# Nanobody mutations against a DksA/TraR zinc finger protein

The target is a zinc finger DksA/TraR C4-type domain-containing protein from a Gammaproteobacteria bacterium.

Target sequence: MEKLSNQQLAAIRKRLLQLEKNLSQQMEINRDAASIVALDQTSVGRVSRMGAIQQQSIALSTRRKTCLRLKRVQDALRALADNGYGFCEQCNELIAFERLLARPEANLCISCQNHADTKT

Starting nanobody, numbered sequentially along the chain: QVQLVESGGGLVQAGGSLRLSCAASRRTINYYLVAWFRQAPGKEREFVAKINRAGTIPTYGDSVKGRFTISRDKGKNTVYLQMDSLKPEDTAVYYCAAANGGKDATSAEYYDYWGQGTQVTVSS

Folding the sequences together gives this model.
């Protein structure tokens, strides 16, 4: 059965830990920006109020995307610890190392990911 | 290191139903391709069903298609085999097996981890 080498897994783990740290920091920064926009709405005029509402909507969408990615990173770290990392959840084939190095939280190979994207 | 544990086997009358469960000790089963095999007395081990890691693509052996359903509950870390319309010919020891991957995983040789098996007996 094909599998990732210990050197490959170590490189991926290092990338995942750095991503987890960065995404956790982004969650804290985004929380503060979303709160600041909501608190300032009472002091602005009508046109500035529409802009603030649009900025809050963008911040909330960004926070959700960051949260989802952070969950995938944490899931990947758990899979590494349990010797379950690197296989496509749909086809069960080993995901190419190049794809995992570029996006270590990936749970689908490029082929299955393309299928999922086109069915949206 | 993964150890699989089957449960839910027993004695049932023909036409009845039974649900087998497979879980891993010390690890979650959610990271594996999971299959059920069975071995009746005097017969070779036979592929019954498999399910992918996502729980979205089941595959069945011809002798059980339409009667058995394999499923996965990731929240409970368990794989199930629902057996309906049971026949005396379904009498066997049922084994849960797991592998990290493998696209042609209907042969027992592709599975790295095995349970001890659970007896299912279907009486006339």
């Amino acid at each position: 059965m094909e599998k990732l080498s210990n050197q490959q897994l170590a490189a991926i783990r290092k990338r995942l830990l750095q991503l987890e740290k960065n995404l956790s920091q982004q969650m804290e920064i985004n929380r503060d920006a979303a709160s600041i926009v909501a608190l300032d709405q009472t002091s602005v005029g009508r046109v500035s109020r529409m802009g603030a509402i649009q900025q809050q909507s963008i911040a909330l969408s960004t926070r959700r995307k960051t949260c989802l990615r952070l969950k995938r990173v944490q899931d990947a770290l758990r899979a590494l610890a349990d010797n379950g990392y690197g296989f496509c959840e749909q086809c069960n084939e080993l995901i190419a190392f190049e794809r995992l190095l570029a996006r270590p939280e990936a749970n689908l190979c490029i082929s299955c990911q393309n299928h999922a994207d086109t069915k949206t | 290191q993964v150890q699989l544990v089957e449960s839910g086997g027993g004695l049932v009358q023909a036409g009845g139903s039974l649900r087998l469960s497979c879980a891993a000790s010390r690890r979650t089963i959610n990271y594996y391709l999971v299959a059920w095999f069975r071995q009746a007395p005097g017969k070779e081990r036979e592929f019954v069903a498999k399910i992918n890691r996502a729980g979205t693509i089941p595959t069945y052996g011809d002798s059980v298609k339409g009667r058995f359903t394999i499923s996965r509950d990731k929240g409970k870390n368990t794989v199930y085999l629902q057996m309906d319309s049971l026949k005396p010919e379904d009498t066997a020891v049922y084994y849960c097996a797991a592998a990290n991957g493998g696209k042609d995983a209907t042969s027992a040789e592709y599975y790295d981890y095995w349970g001890q098996g659970t007896q299912v007996t279907v009486s006339s």

All structures here are computer models, so every effect on binding is a prediction rather than a measurement.

## The CDR1 and CDR2 loops

The first candidate has arginine in place of the binder's Tyr31, a CDR1 residue that lies against target Ala79, Asp82 and Gly84. Predicted binding is much weaker, and the complex cannot be modeled reliably. Arginine might seem a natural partner for an aspartate, but a flexible, charged chain probably covers this patch less well than a flat ring.

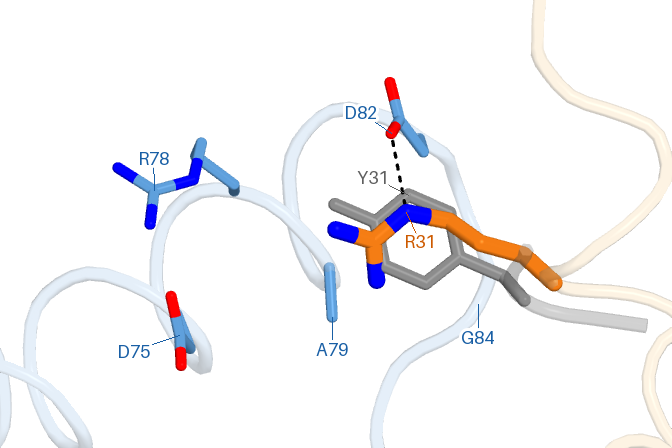
Arginine in place of Tyr31 near target Ala79, Asp82 and Gly84, with the old side chain gray, the new one orange and the target's residues blue. Each close-up shows one of several predicted models, with close polar atoms joined by dashes; the text follows the consensus of the predictions, so the two can differ.

Again from the starting design, the next candidate combines phenylalanine in place of Tyr31 with arginine in place of Asn100, which rests on target Phe87 from CDR3. Predicted binding is essentially unchanged, so neither mutation is kept. Phe31 packs against target Arg78, Ala79 and Asp82, while Arg100 spreads over target Asn83, Gly84 and Phe87. Binder Tyr32 gains a hydrogen bond to the target's Asp82 backbone, and binder Arg53 stops packing against target Asn92. The ring at 31 may matter more than its hydroxyl, though the two mutations could be offsetting each other.

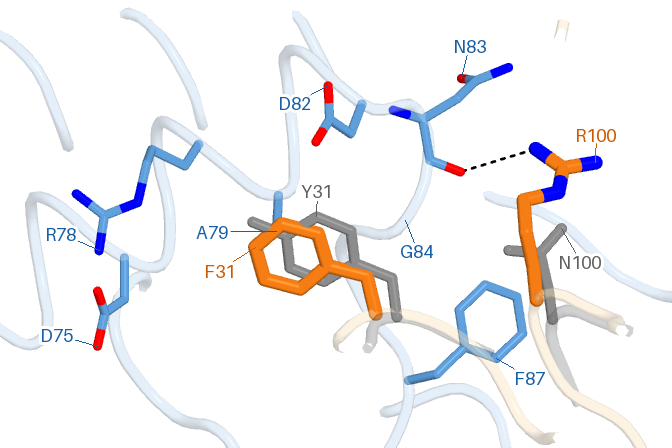
Phenylalanine in place of Tyr31 and arginine in place of Asn100, with target residues including Arg78, Asp82 and Phe87.

In CDR2, binder Thr56 makes a hydrogen bond to target Gln90. Histidine in place of Thr56 is predicted to impair binding, and it gives no dependable model of the complex. Histidine can form hydrogen bonds too, but its ring probably cannot put a polar atom where the short threonine holds its hydroxyl.

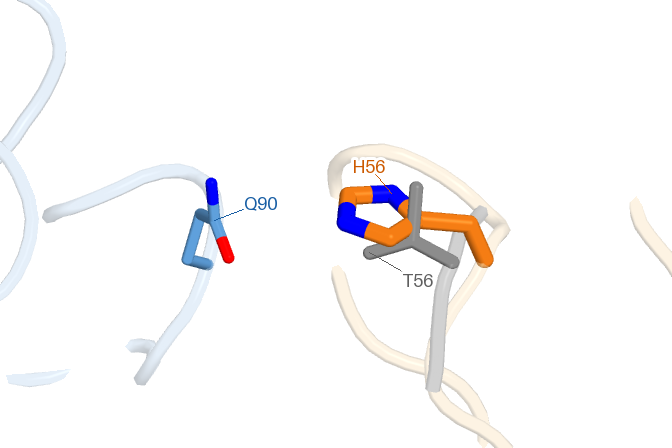
Histidine in place of Thr56, beside target Gln90.

Serine in place of Tyr31 keeps a hydroxyl but removes the ring that covers target Ala79, Asp82 and Gly84. Predicted binding is weaker, with the binder's placement left uncertain. Serine is presumably too short to cover the same surface.

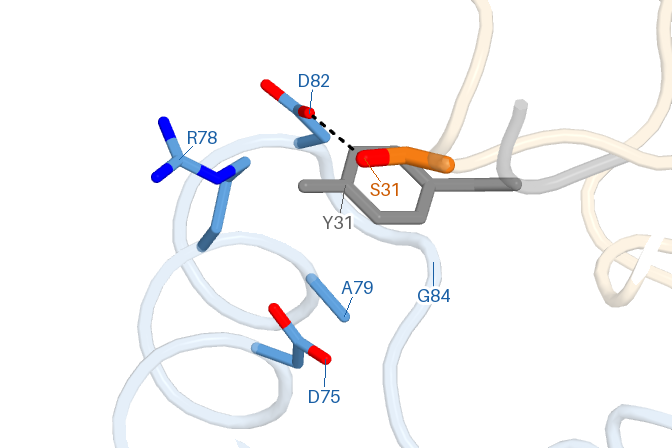
Serine in place of Tyr31, with target Arg78, Ala79, Asp82 and Gly84.

Another candidate pairs threonine in place of Tyr31, over that same patch, with tyrosine in place of Arg53. This CDR2 arginine hydrogen-bonds to the backbone of target Gly84, packs against target Phe87, Glu89 and Asn92, and bonds to that asparagine through its own backbone. The pair is predicted to impair binding severely, and no trustworthy complex emerges. Two well-connected side chains go at once, so the loss cannot be assigned to either.

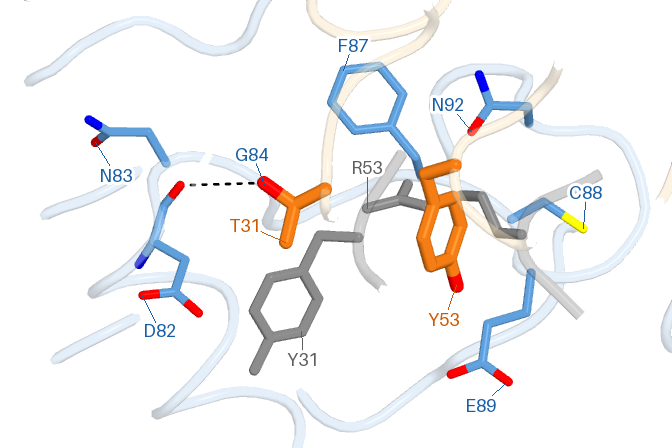
Tyrosine in place of Arg53 and threonine in place of Tyr31, with target residues including Asp82, Gly84, Phe87, Glu89 and Asn92.

## CDR3 and the neighboring loops

Binder Tyr110, in CDR3, only grazes target Met1. With aspartate in place of Tyr110, predicted binding is stronger, and this candidate replaces the starting sequence as the best design so far. Asp110 has no consistent contact with the target, although binder Tyr31 now also packs against target Arg78. The contacts do not really explain the gain, which may come indirectly through the shape or charge of the loop.

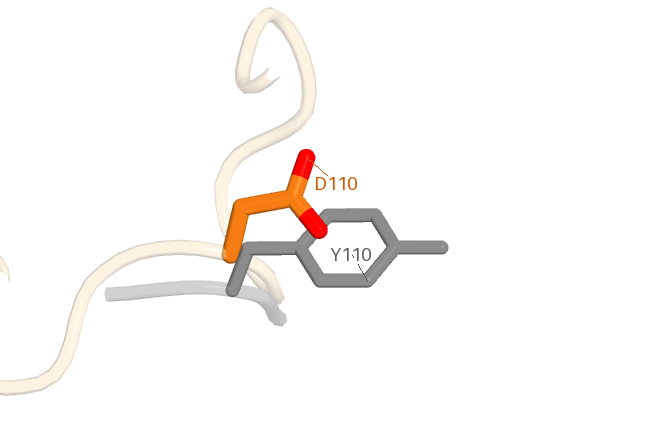
Aspartate in place of Tyr110, with no target residue close enough to be drawn.

On that background come serine in place of Asn100 and leucine in place of Gly101. Here Asn100 packs against target Phe87 and hydrogen-bonds to the target's Asn83 backbone, while Gly101 brushes target Met1, Phe87 and Asn92. Predicted binding is far weaker, and the binder has no well-defined placement. Less coverage at 100, crowding at 101, or both could be responsible.

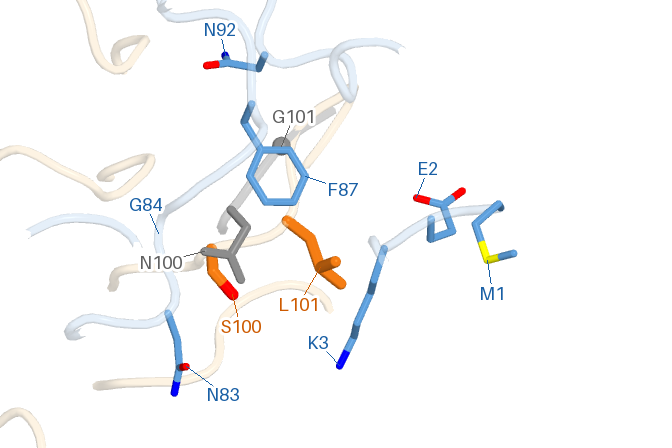
Serine in place of Asn100 and leucine in place of Gly101, near target Met1, Asn83, Phe87 and Asn92.

The following candidate carries only aspartate in place of Gly101, close to target Met1, Phe87 and Asn92. It is predicted to impair binding greatly, again without a reliable structure. Glycine's light contacts evidently do not make it dispensable. The loop may need a backbone conformation that glycine allows, or there may be no room for a side chain.

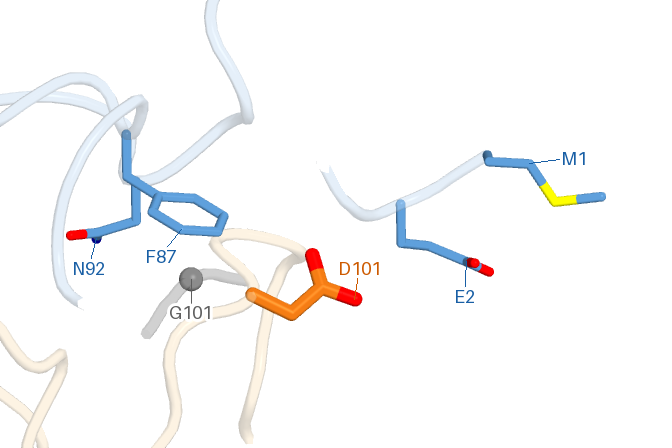
Aspartate in place of Gly101, with target Met1, Glu2, Phe87 and Asn92.

Two lysines come next: lysine in place of Thr28, a CDR1 residue in marginal contact with target Asp82, and lysine in place of Ala54 in CDR2. The alanine packs against target Glu89 and hydrogen-bonds to it through the backbone. Together they make predicted binding weaker. Lys28 finds no steady partner, and Lys54 retains only the backbone-to-backbone bond. Binder Ile57 gains packing against target Gln90, but binder Asn52 loses a hydrogen bond to it, binder Lys74 loses its salt bridge to target Glu89, and binder Tyr31 leaves target Arg78. Neither lysine forms a salt bridge despite the nearby acids, and their separate effects are unknown.

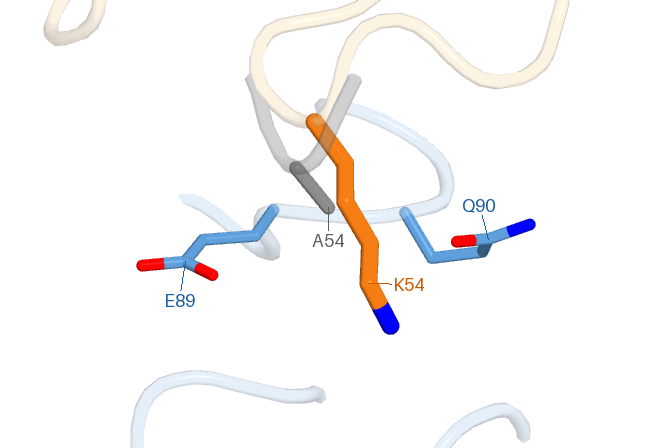
Lysine in place of Ala54, beside target Glu89 and Gln90.

Leucine in place of Asn100 changes the residue that touches target Phe87 and bonds to the target's Asn83 backbone. This mutation is predicted to improve binding, and it joins Asp110 in the best design so far. Leu100 gives up the hydrogen bond but stays on the phenylalanine, while binder Tyr31 trades its contact with target Arg78 for a hydrogen bond to target Asp82. A nonpolar side chain probably suits the aromatic ring better than an amide does.

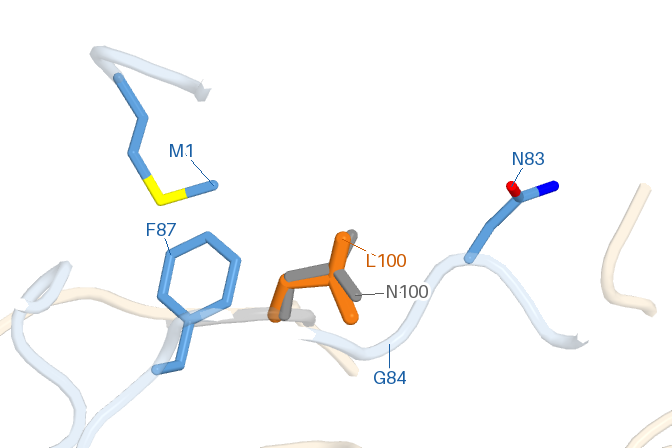
Leucine in place of Asn100, with target Met1, Asn83, Gly84 and Phe87.

## Around target Glu89 and Asp82

Isoleucine in place of Ala54 alters the binder residue that packs against target Glu89 and pairs with its backbone. Predicted binding becomes much weaker. Ile54 still touches the glutamate, but the backbone bond is gone, as are the salt bridges to it from binder Arg53 and Lys74. Arg53 also loses its bond to target Asn92 and gains one to the target's Phe87 backbone. As the lysine pair hinted, a larger residue at 54 seems to disturb the arrangement around the glutamate.

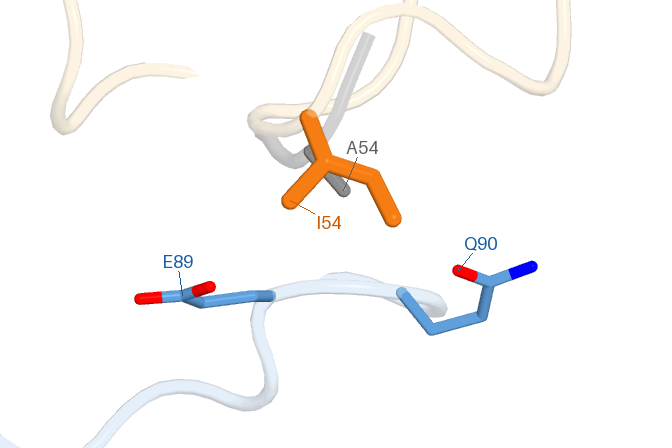
Isoleucine in place of Ala54, next to target Glu89 and Gln90.

Binder Tyr31 now has a hydrogen bond to target Asp82 as well as its packing on target Ala79, Asp82 and Gly84. Asparagine in place of Tyr31 is predicted to impair binding sharply. Asn31 only skims those residues. Binder Arg27 gains packing and a salt bridge with target Asp82, but binder Arg53 loses its salt bridge to target Glu89, and binder Lys103 its backbone bond to target Glu93. Loss of the ring's broad surface is again the likely cause.

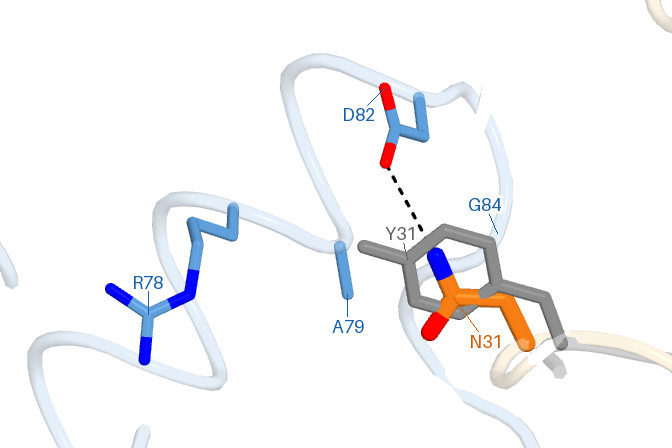
Asparagine in place of Tyr31, with target Arg78, Ala79, Asp82 and Gly84.

A further candidate uses lysine in place of Tyr31, which covers the patch around target Asp82, and isoleucine in place of Gly101, which sits lightly against target Met1, Phe87 and Asn92. Predicted binding is far weaker, and the modeled complex is too uncertain to interpret. Either mutation could be enough, given the earlier single changes at both positions.

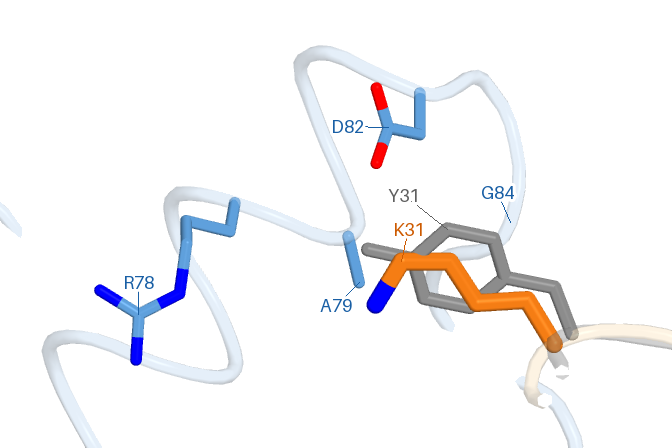
Lysine in place of Tyr31, facing target Arg78, Ala79, Asp82 and Gly84.

## Around target Gln90 and Phe87

Arginine in place of Ile57 in CDR2 is combined with valine in place of Ala99 in CDR3. The isoleucine makes only slight contact with target Gln90, and the alanine has no steady contact. The combination is predicted to improve binding, so both mutations enter the best design so far. Arg57 packs against target Gln90 and Val99 against target Met1. Each larger side chain appears to reach underused surface, though neither is tested alone.

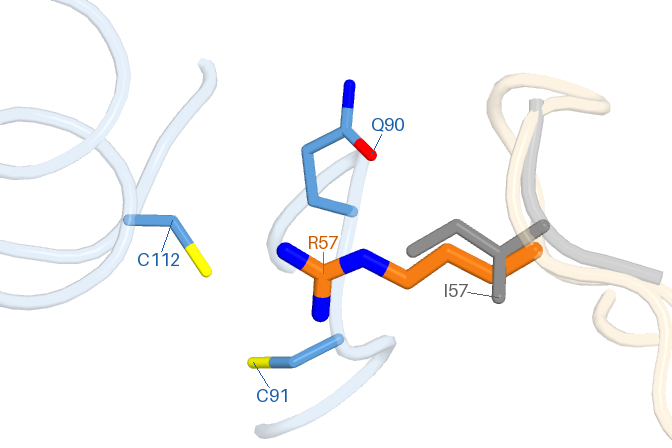
Arginine in place of Ile57, with target Gln90, Cys91 and Cys112.

Phenylalanine in place of Thr56 swaps a hydrogen-bond partner of target Gln90 for a nonpolar ring. Predicted binding is much weaker. Phe56 hardly meets the glutamine, which also loses a hydrogen bond from binder Asn52 and the packing from binder Arg57. Taken with histidine, this suggests that a ring fits poorly here, polar or not.

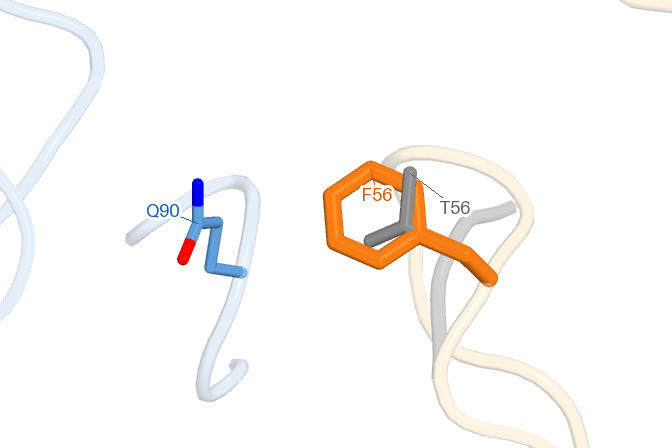
Phenylalanine in place of Thr56, beside target Gln90.

Binder Leu100 rests against target Phe87, and this candidate has tyrosine in place of Leu100. The mutation is predicted to impair binding heavily. Yet Tyr100 packs against target Asn83, Gly84 and Phe87 and hydrogen-bonds to the backbones of target Asp82 and Asn83. Binder Arg53, meanwhile, loses its salt bridge to target Glu89. The rigid ring may gain local contacts at the expense of the fit elsewhere. Size alone is a doubtful explanation, since flexible arginine was tolerated here alongside Phe31.

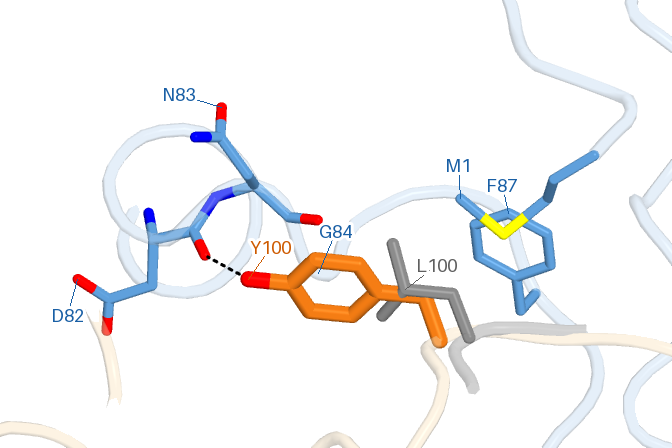
Tyrosine in place of Leu100, with target Asp82, Asn83, Gly84 and Phe87.

In CDR2, binder Asn52 packs against target Gln90 and hydrogen-bonds to both its side chain and its backbone. With leucine in place of Asn52, predicted binding is far weaker. Leu52 only brushes target Gln90, Cys91 and Asn92. Binder Thr56 and Arg57 lose their contacts with the glutamine, and binder Ala54 stops packing against target Glu89. Leucine is similar in size but lacks the amide, whose hydrogen bonds probably position the whole loop.

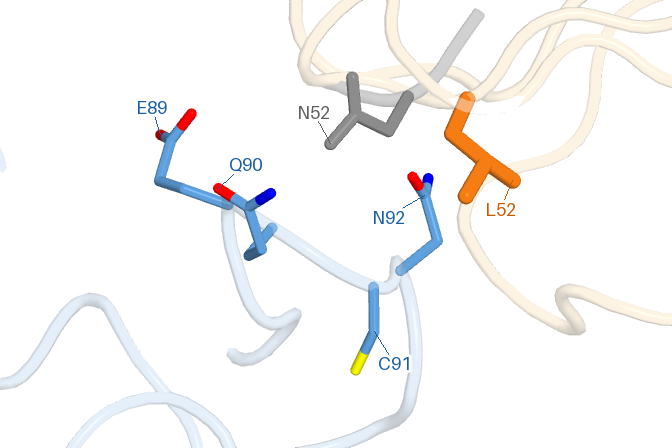
Leucine in place of Asn52, with target Glu89, Gln90, Cys91 and Asn92.

## The whole interface

The best design overall carries Arg57, Val99, Leu100 and Asp110. Its predicted binding is much stronger than that of the starting nanobody, although the modeled interface is only moderately certain.

Final sequence: QVQLVESGGGLVQAGGSLRLSCAASRRTINYYLVAWFRQAPGKEREFVAKINRAGTRPTYGDSVKGRFTISRDKGKNTVYLQMDSLKPEDTAVYYCAAVLGGKDATSAEDYDYWGQGTQVTVSS

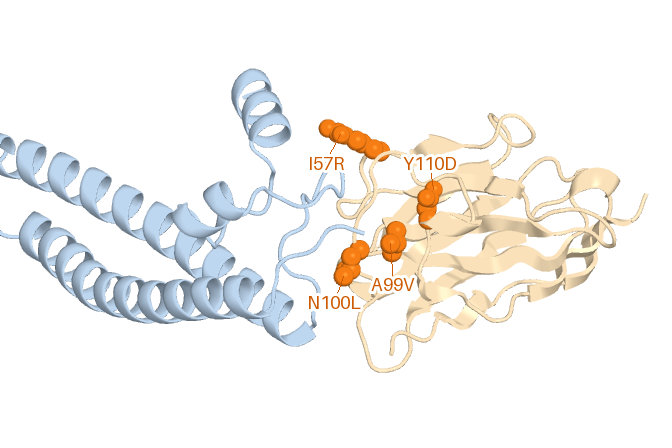
The final complex, with the target pale blue, the binder pale orange and the side chains that differ from the start as orange spheres.

The predictions favor an aromatic ring at binder position 31, over target Ala79, Asp82 and Gly84. Along the target's Glu89 to Asn92 loop, they favor a precise polar fit. Binder Asn52 and Thr56 hydrogen-bond to target Gln90, and a small Ala54 pairs with the backbone of target Glu89. Binder Arg53 and Lys74 form salt bridges to that glutamate, though neither is mutated alone.

In CDR3, the models prefer leucine at 100 against target Phe87, glycine at 101, and aspartate over tyrosine at 110, for unclear reasons. They also favor binder Arg57 and Val99 as a pair, reaching target Gln90 and Met1.

The changes to avoid, by these predictions, are small or positively charged residues at 31, a nonpolar replacement at 52, bulk at 54, rings at 56, tyrosine at 100 and added side chains at 101. Gains come from loosely engaged positions and from better-matched chemistry against target Phe87, with the CDR2 hydrogen bonds left intact.